# Reading a nanobody interface on a ParA family protein

The surface this nanobody covers on its target, a ParA family protein from Bifidobacterium, combines hydrophobic strand and helix residues with charged and polar loops. All structures and outcomes here are computed predictions, and none comes from experiment.

Target sequence: MNDKKNREPMVIALATGKGGSMKTTSAVFLACALVDQSRGEQHVLVADADVQGDAKDWWYRAAELDDPLPFDVMSAAPADIAHLHGINGRLDDPVDWVLIDSAPYGRALDESVNNADLVVIPSSPSRIDLDQAAGVKDLCDRRSVPAAILLCRTEANTTALRDALAWIDDAGIACFETLIPKR

Starting nanobody: QVQLVESGGGSVQPGESLRLSCQASGRNSNLNILAWYRQAPGKQRELVARINIYGKTFYGDSAWGRFTISRDNTRNTVYLQMTSLNVEDTAVYYCNGRSFFASSGLFEDEYWGRGTQVTVSS

In silico complex, binder last:
Amino acid sequence: MNDKKNREPMVIALATGKGGSMKTTSAVFLACALVDQSRGEQHVLVADADVQGDAKDWWYRAAELDDPLPFDVMSAAPADIAHLHGINGRLDDPVDWVLIDSAPYGRALDESVNNADLVVIPSSPSRIDLDQAAGVKDLCDRRSVPAAILLCRTEANTTALRDALAWIDDAGIACFETLIPKR
Amino acid sequence: QVQLVESGGGSVQPGESLRLSCQASGRNSNLNILAWYRQAPGKQRELVARINIYGKTFYGDSAWGRFTISRDNTRNTVYLQMTSLNVEDTAVYYCNGRSFFASSGLFEDEYWGRGTQVTVSS
């Protein structure tokens, strides 16, 4: 049934204080995990709001290799971001989640944060990345949007991971229990 | 593990006002997002309003300008003040809550109340 057509998805923005592949990788990882955790019953749309289009390119390449992603990716101009809560009225298959793969800074970042229900901040355990994540957290606080750090490129049982978790706790920033390990 | 209990429903005449309340209780009941949905007979459930833990609000089309959502984080309670009610507002109103960083998975648990009936009739 299409009962979800009138139900808003939860809109999650992935935002970092720097460029690079960690944001897009985390968006794809999180989208896959949401589908898998629900055993395929929840549907996800990734809104690729970065001018580089890395998430859309990933989606296309996976389909070419006959290993398609378990979710759709759409390109989203900054002006489209404010309309993502109503996206189910325009989709054939309504979604439960929209994940915004936002630009790393500027107006596009601001729009993604302001229109999100939750901001996920990917960060490695390094001090430099954690300082950047704290800057994104401060932006989210000013916009009254909840945010949490998603630790990426982690190695279990390392001093770096333990120090990062302690730092995050001391800073009072929420952190996901799920970690994305180093490849 | 979180229970949501609505109250404040009832029968009113067109043009009148009604205030709904929803109390969250149980472990980890300080929910990040609280919302009101409604469902009229034979219709799909629709968002009325939602409010995050900071007090940032969003209203569905049917509620715009007539309804006000608010929350009291010390009591874990969300309210819906409804004004200028009309017959088309007759529905069961459901409290909804979501938390992130929950123990059960990635970051979200969702909870629903049993609903409270609002009837607007002459």

Numbering is sequential along each chain, not by an antibody scheme. Replaced residues belong to the binder, and the partners they touch belong to the target. Each variant is built on the best design so far and compared with it.

## The CDR2 edge and the CDR3 patch

I53W + K56N alters Ile53, which has no lasting partner, and Lys56, which hydrogen-bonds to Asn114 and rests on Ser144. Per the model, binding moves sharply downward. No reliable pose emerges; asparagine may be too short to reach Asn114, or tryptophan too bulky.

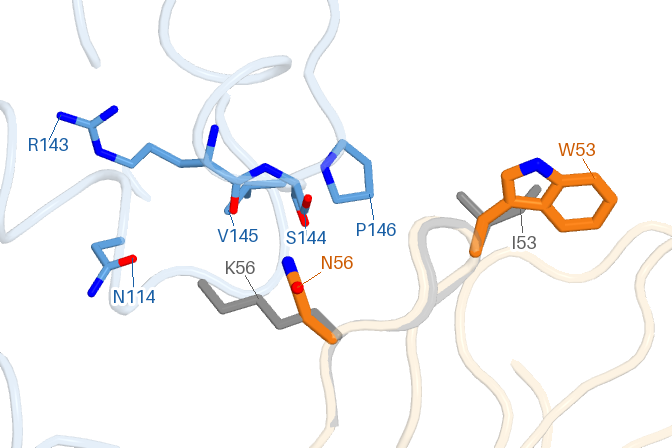
I53W + K56N on the earlier pose near Asn114 and Ser144, with old side chains gray, new ones orange and target residues blue. The close-ups each come from a single predicted structure, whose polar contacts are dashed; the text goes by what most predictions agree on, which may be fewer bonds.

N52D + F107V + E108R replaces Asn52, bonded to the Ser144 backbone; Phe107, against Leu30, Leu34, Trp97 and Phe176; and Glu108, on Trp97. The model reports impaired binding. Asp52 loses the hydrogen bond and Val107 only grazes Trp97. Arg108 pairs with Asp96 but approaches Arg7, so repulsion may offset that gain.

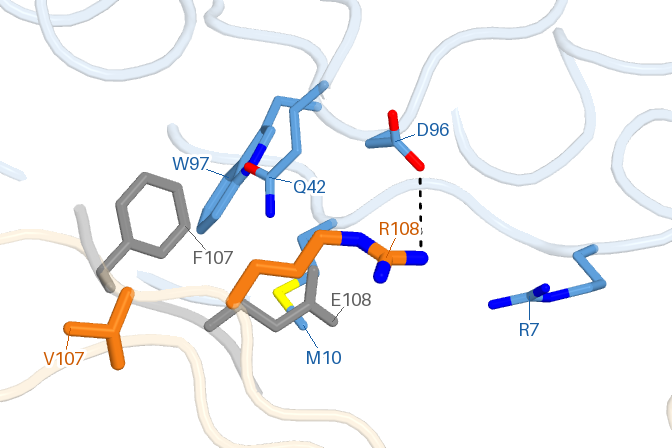
F107V + E108R near Arg7, Asp96 and Trp97, with the old binder overlaid on the new pose.

R50P + Y54V + F58Y changes three CDR2 residues. Arg50 forms salt bridges with Glu8 and Asp117 and hydrogen-bonds to His85, Tyr54 covers Ser144, Val145 and Pro146, and Phe58 touches Glu8. These replacements shift predicted binding very unfavorably. The model cannot place the binder confidently, perhaps because proline removes the charge and disturbs the strand.

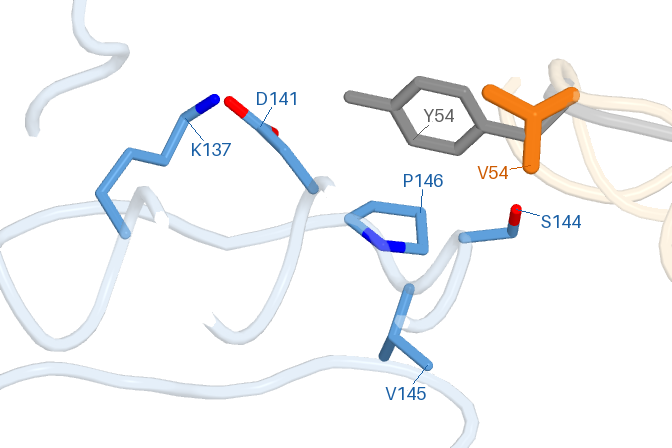
Y54V on the earlier pose, beside Ser144, Val145 and Pro146.

R50D + F101Y + F107S revisits Arg50 and Phe107 and alters Phe101, which contacts Ala148, Ala174 and Phe176. The modelled bond with the target is far weaker. No dependable pose results; Asp50 would face two acidic partners, a plausible source of repulsion.

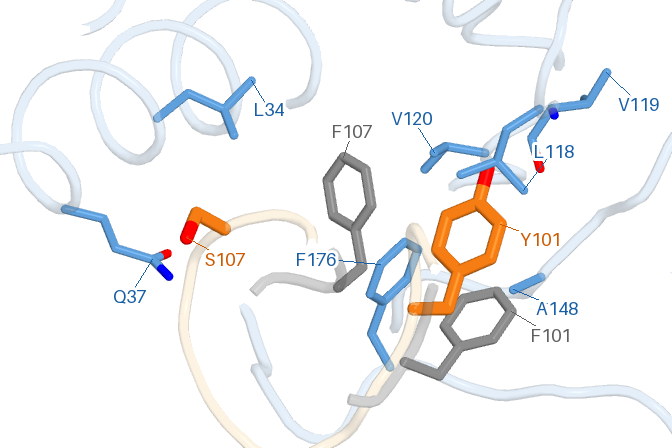
F101Y + F107S on the earlier pose, near Leu34, Ala148 and Phe176.

R98V + F101W + F107M changes the same two phenylalanines and Arg98, which lies on Met10 near the like-charged Arg7. Predicted affinity turns out lower. Val98 keeps Met10, but Trp101 only brushes Phe176 and Met107 settles on Gln37. Reduced hydrophobic coverage may outweigh the relief from repulsion.

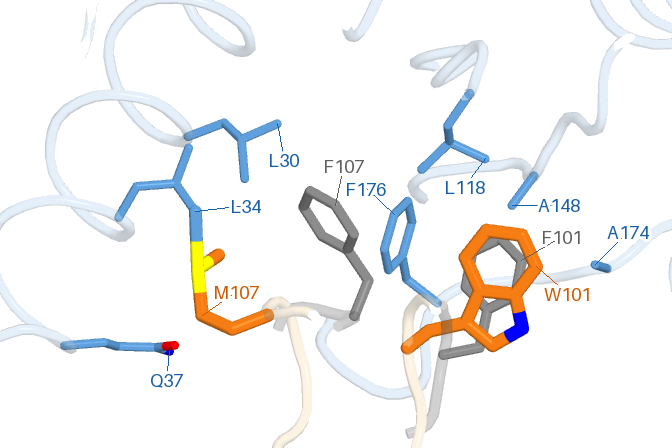
F101W + F107M near Leu34, Gln37 and Phe176.

R50K + N52T + Y54Q replaces the binder's partners for Glu8, Asp117 and the Ser144 loop. Predicted binding is greatly diminished. The pose is uncertain even though lysine keeps the charge, so arginine's shape or the other two side chains may matter.

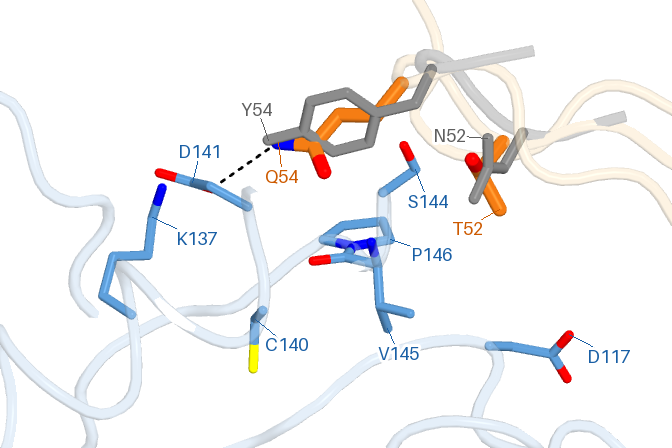
N52T + Y54Q near Asp117, Ser144 and Pro146.

N52V + F100A alters Asn52, at the Ser144 backbone, and Phe100, on Leu118. Per the model, binding falls steeply. No trustworthy pose appears; valine's side chain cannot hydrogen-bond, and alanine probably leaves a gap.

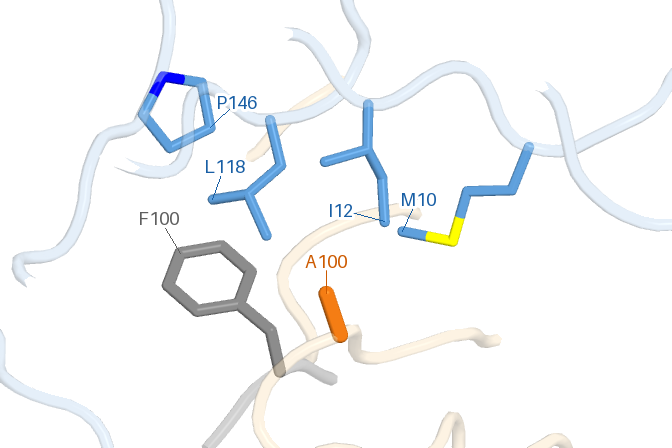
F100A near Met10, Ile12 and Leu118.

R50H + Y54H + F107P targets the salt-bridging Arg50, Tyr54 on the Ser144 loop and Phe107 on the hydrophobic patch. The model returns impaired binding. His54 preserves the loop contacts, but Pro107 loses touch and His50 reaches only Glu8. The missing salt bridges may contribute.

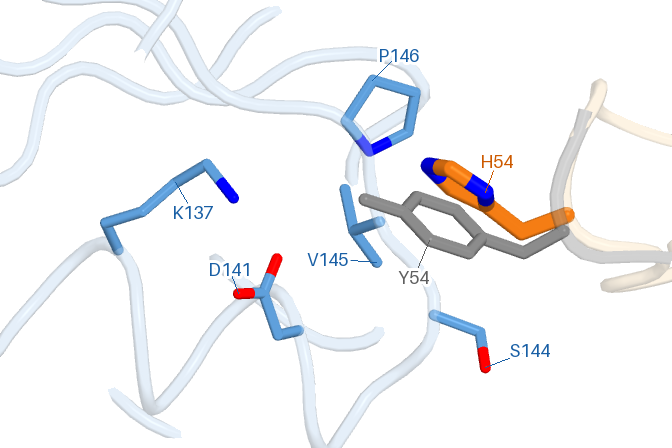
Y54H beside Ser144, Val145 and Pro146.

N52S + Y54W + F100L changes two residues facing the Ser144 loop and one facing Leu118. Together they shift predicted binding strongly for the worse. Without a credible pose, contacts cannot tell us why.

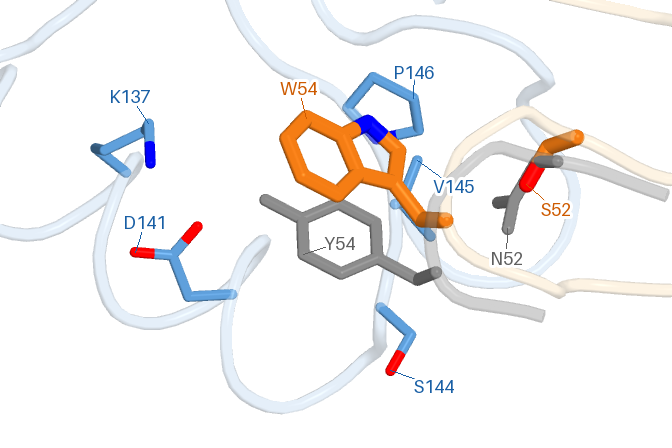
N52S + Y54W near Ser144, Val145 and Pro146.

N52I + L106F replaces Asn52 and Leu106, which nestles against Ala33, Leu34 and Thr178 while its backbone bonds to Gln37. The computed bond with the target is much weaker. The binder has no settled placement; a lost hydrogen bond at 52 or crowding at 106 could be responsible.

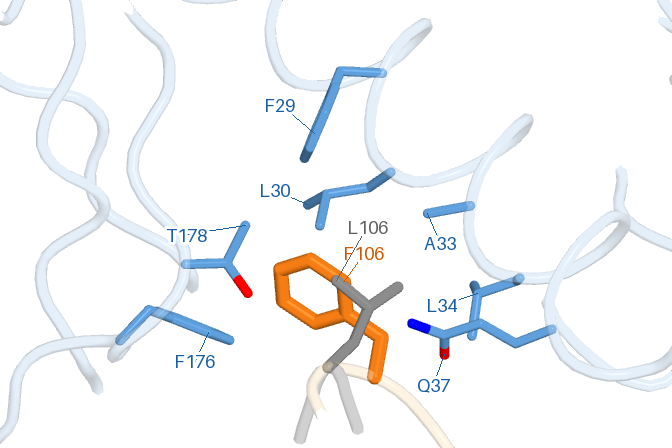
L106F near Ala33, Leu34, Gln37 and Thr178.

Y54F + R98I + E108D alters residues resting on the Ser144 loop, Met10 and Trp97, respectively. Predicted affinity comes out lower. Phe54 and Ile98 keep their partners, but the shorter Asp108 leaves Trp97. The binder's Glu110 also loses its salt bridge with Arg7, suggesting a looser CDR3. None of these variants is carried forward.

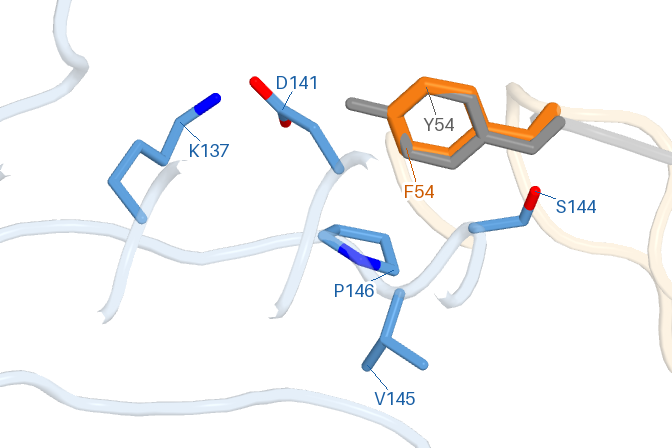
Y54F beside Ser144, Val145 and Pro146.

## Around the target's Glu8 and Glu177

F58R + S103G + F107E replaces Phe58 on Glu8, Ser103, which has no stable contact, and Phe107 on the hydrophobic patch. Predicted binding is greatly enhanced, and this becomes the best design so far.

Arg58 forms a salt bridge with Glu8 and lies against His85, while Gly103 makes a backbone-to-backbone hydrogen bond with Glu177. Glu107 only skims Gln37 and Trp97, but the binder's Leu106 now reaches Trp97 and its Glu108 pairs with Arg7. Charge matching and a more flexible loop are likely reasons, though no replacement is isolated. Phe107 is evidently dispensable here, so its removal alone need not explain the earlier losses.

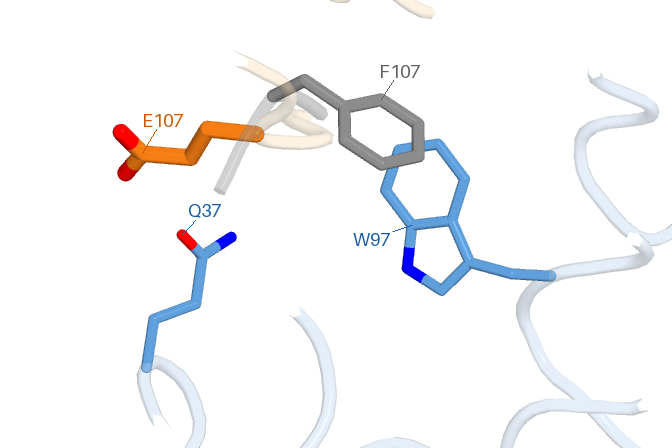
F107E near Gln37 and Trp97, with the old binder overlaid on the new pose.

Y54H + K56R + G103T alters Tyr54 on the Ser144 loop, Lys56 at Asn114 and Gly103 at Glu177. Per the model, binding drops sharply. The pose shifts: His54 moves to Leu69, Pro70 and Phe71, Arg56 grazes His43 and Asp93, and Thr103 has no steady partner. His54 stayed put in an earlier variant, so the other replacements may drive the move.

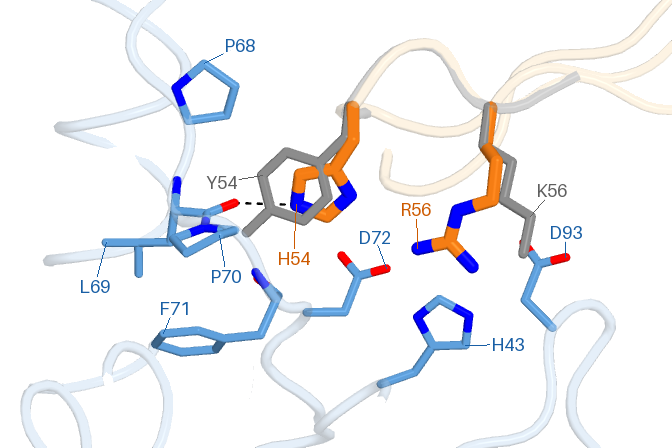
Y54H + K56R near His43, Leu69, Phe71 and Asp93, with the old binder overlaid on the new pose.

I33K + R98T + G103D changes Ile33 on Met10 and Asp117, Arg98, now bonded to the Glu8 backbone, and Gly103 at Glu177. The model gives severely impaired binding. The pose shifts, and although Lys33 pairs with Asp117, both hydrogen bonds disappear. Aspartate may be unwelcome beside the acidic Glu177.

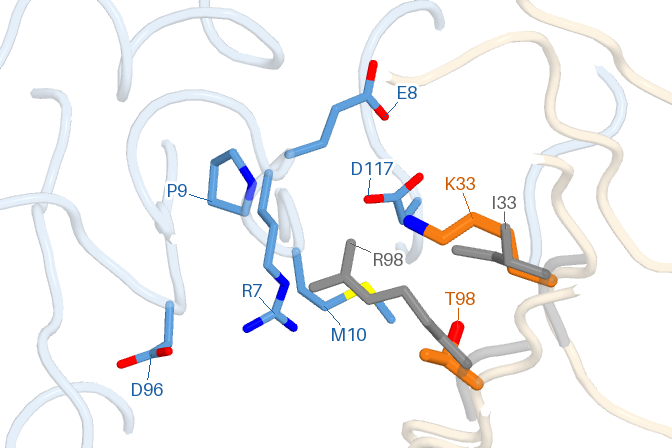
I33K + R98T near Glu8, Met10 and Asp117.

## The hydrophobic floor and its rim

R58K + L106G replaces Arg58, paired with Glu8, and Leu106, now against Ile12, Leu34, Trp97 and Phe176. The pair shifts predicted binding very unfavorably. Lys58 retains the salt bridge, but Gly106 loses its contacts and the binder's Gly103 releases Glu177. Removing leucine probably deprives CDR3 of an anchor.

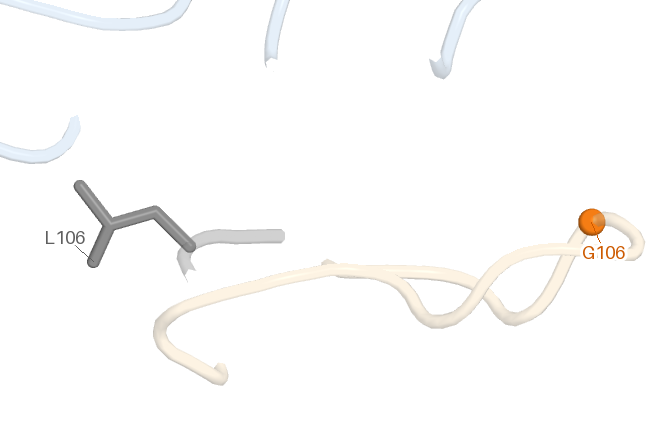
L106G, with the old binder overlaid on the new pose and no target residue close enough to draw.

R50S + Y54E + S104Y alters Arg50 at Glu8 and Asp117, Tyr54 on the Ser144 loop and Ser104, which lightly touches Glu177 and Thr178. The modelled bond with the target is far weaker. Tyr104 gains Ala148, Ala174, Cys175 and Phe176, plus a backbone bond to Glu177. However, Ser50 makes no lasting contact and Glu54 loses Val145, so a weakened CDR2 may outweigh those gains.

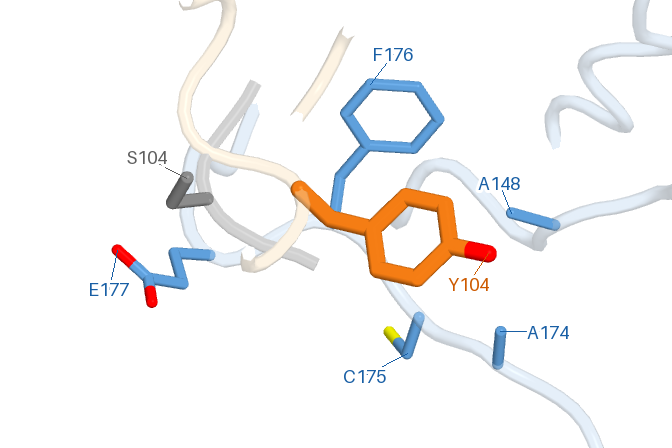
S104Y near Ala148, Phe176 and Glu177.

F100I + D109E changes Phe100, now on Met10, Asp117 and Leu118, and Asp109, which has no steady partner. Predicted affinity turns out higher, and both replacements are kept. Ile100 holds those contacts and adds Ile12 and Trp97, while Glu109 remains unengaged. The branched side chain probably fits this floor better, although it is not tested alone. Leucine here accompanied a predicted loss, but alongside two CDR2 changes.

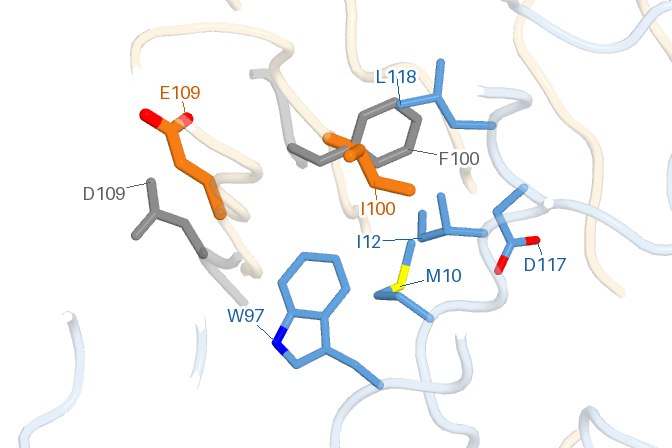
F100I + D109E near Met10, Ile12, Trp97 and Leu118.

## What this target wants

The best design overall carries F58R + F100I + S103G + F107E + D109E. It has a confidently modelled interface and is predicted to bind far better than the start.

Final nanobody: QVQLVESGGGSVQPGESLRLSCQASGRNSNLNILAWYRQAPGKQRELVARINIYGKTRYGDSAWGRFTISRDNTRNTVYLQMTSLNVEDTAVYYCNGRSIFAGSGLEEEEYWGRGTQVTVSS

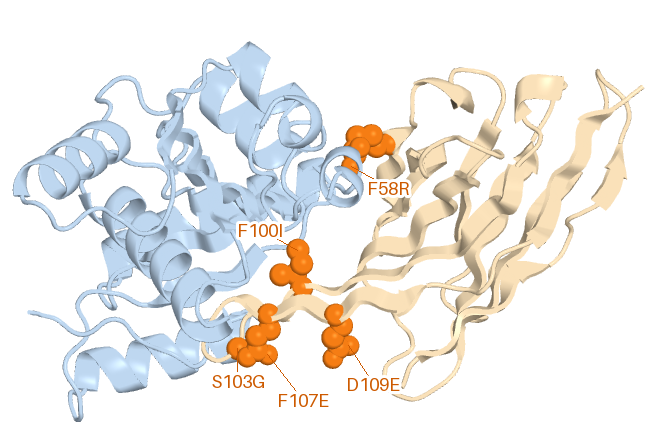
The final complex, with the target pale blue, the binder pale orange and side chains that differ from the start as orange spheres.

The predictions favor aliphatic side chains at binder positions 100 and 106, where isoleucine and leucine cover the target's Met10, Ile12, Leu34, Trp97, Leu118 and Phe176. They favor matching charges around that floor: the binder's Arg50 with Asp117, its Arg58 with Glu8, and its Glu108 and Glu110 with Arg7. Glycine at 103 appears to suit backbone pairing with Glu177. In CDR2, the preferred set is Asn52, Tyr54 and Lys56, which hold the target's Ser144 loop and Asn114.

The predictions discourage removing the charge at 50, losing the hydrogen bond at 52, stripping the side chain at 106, and placing threonine or aspartate at 103. Since every variant combines replacements, these preferences are inferences and remain uncertain for any single position.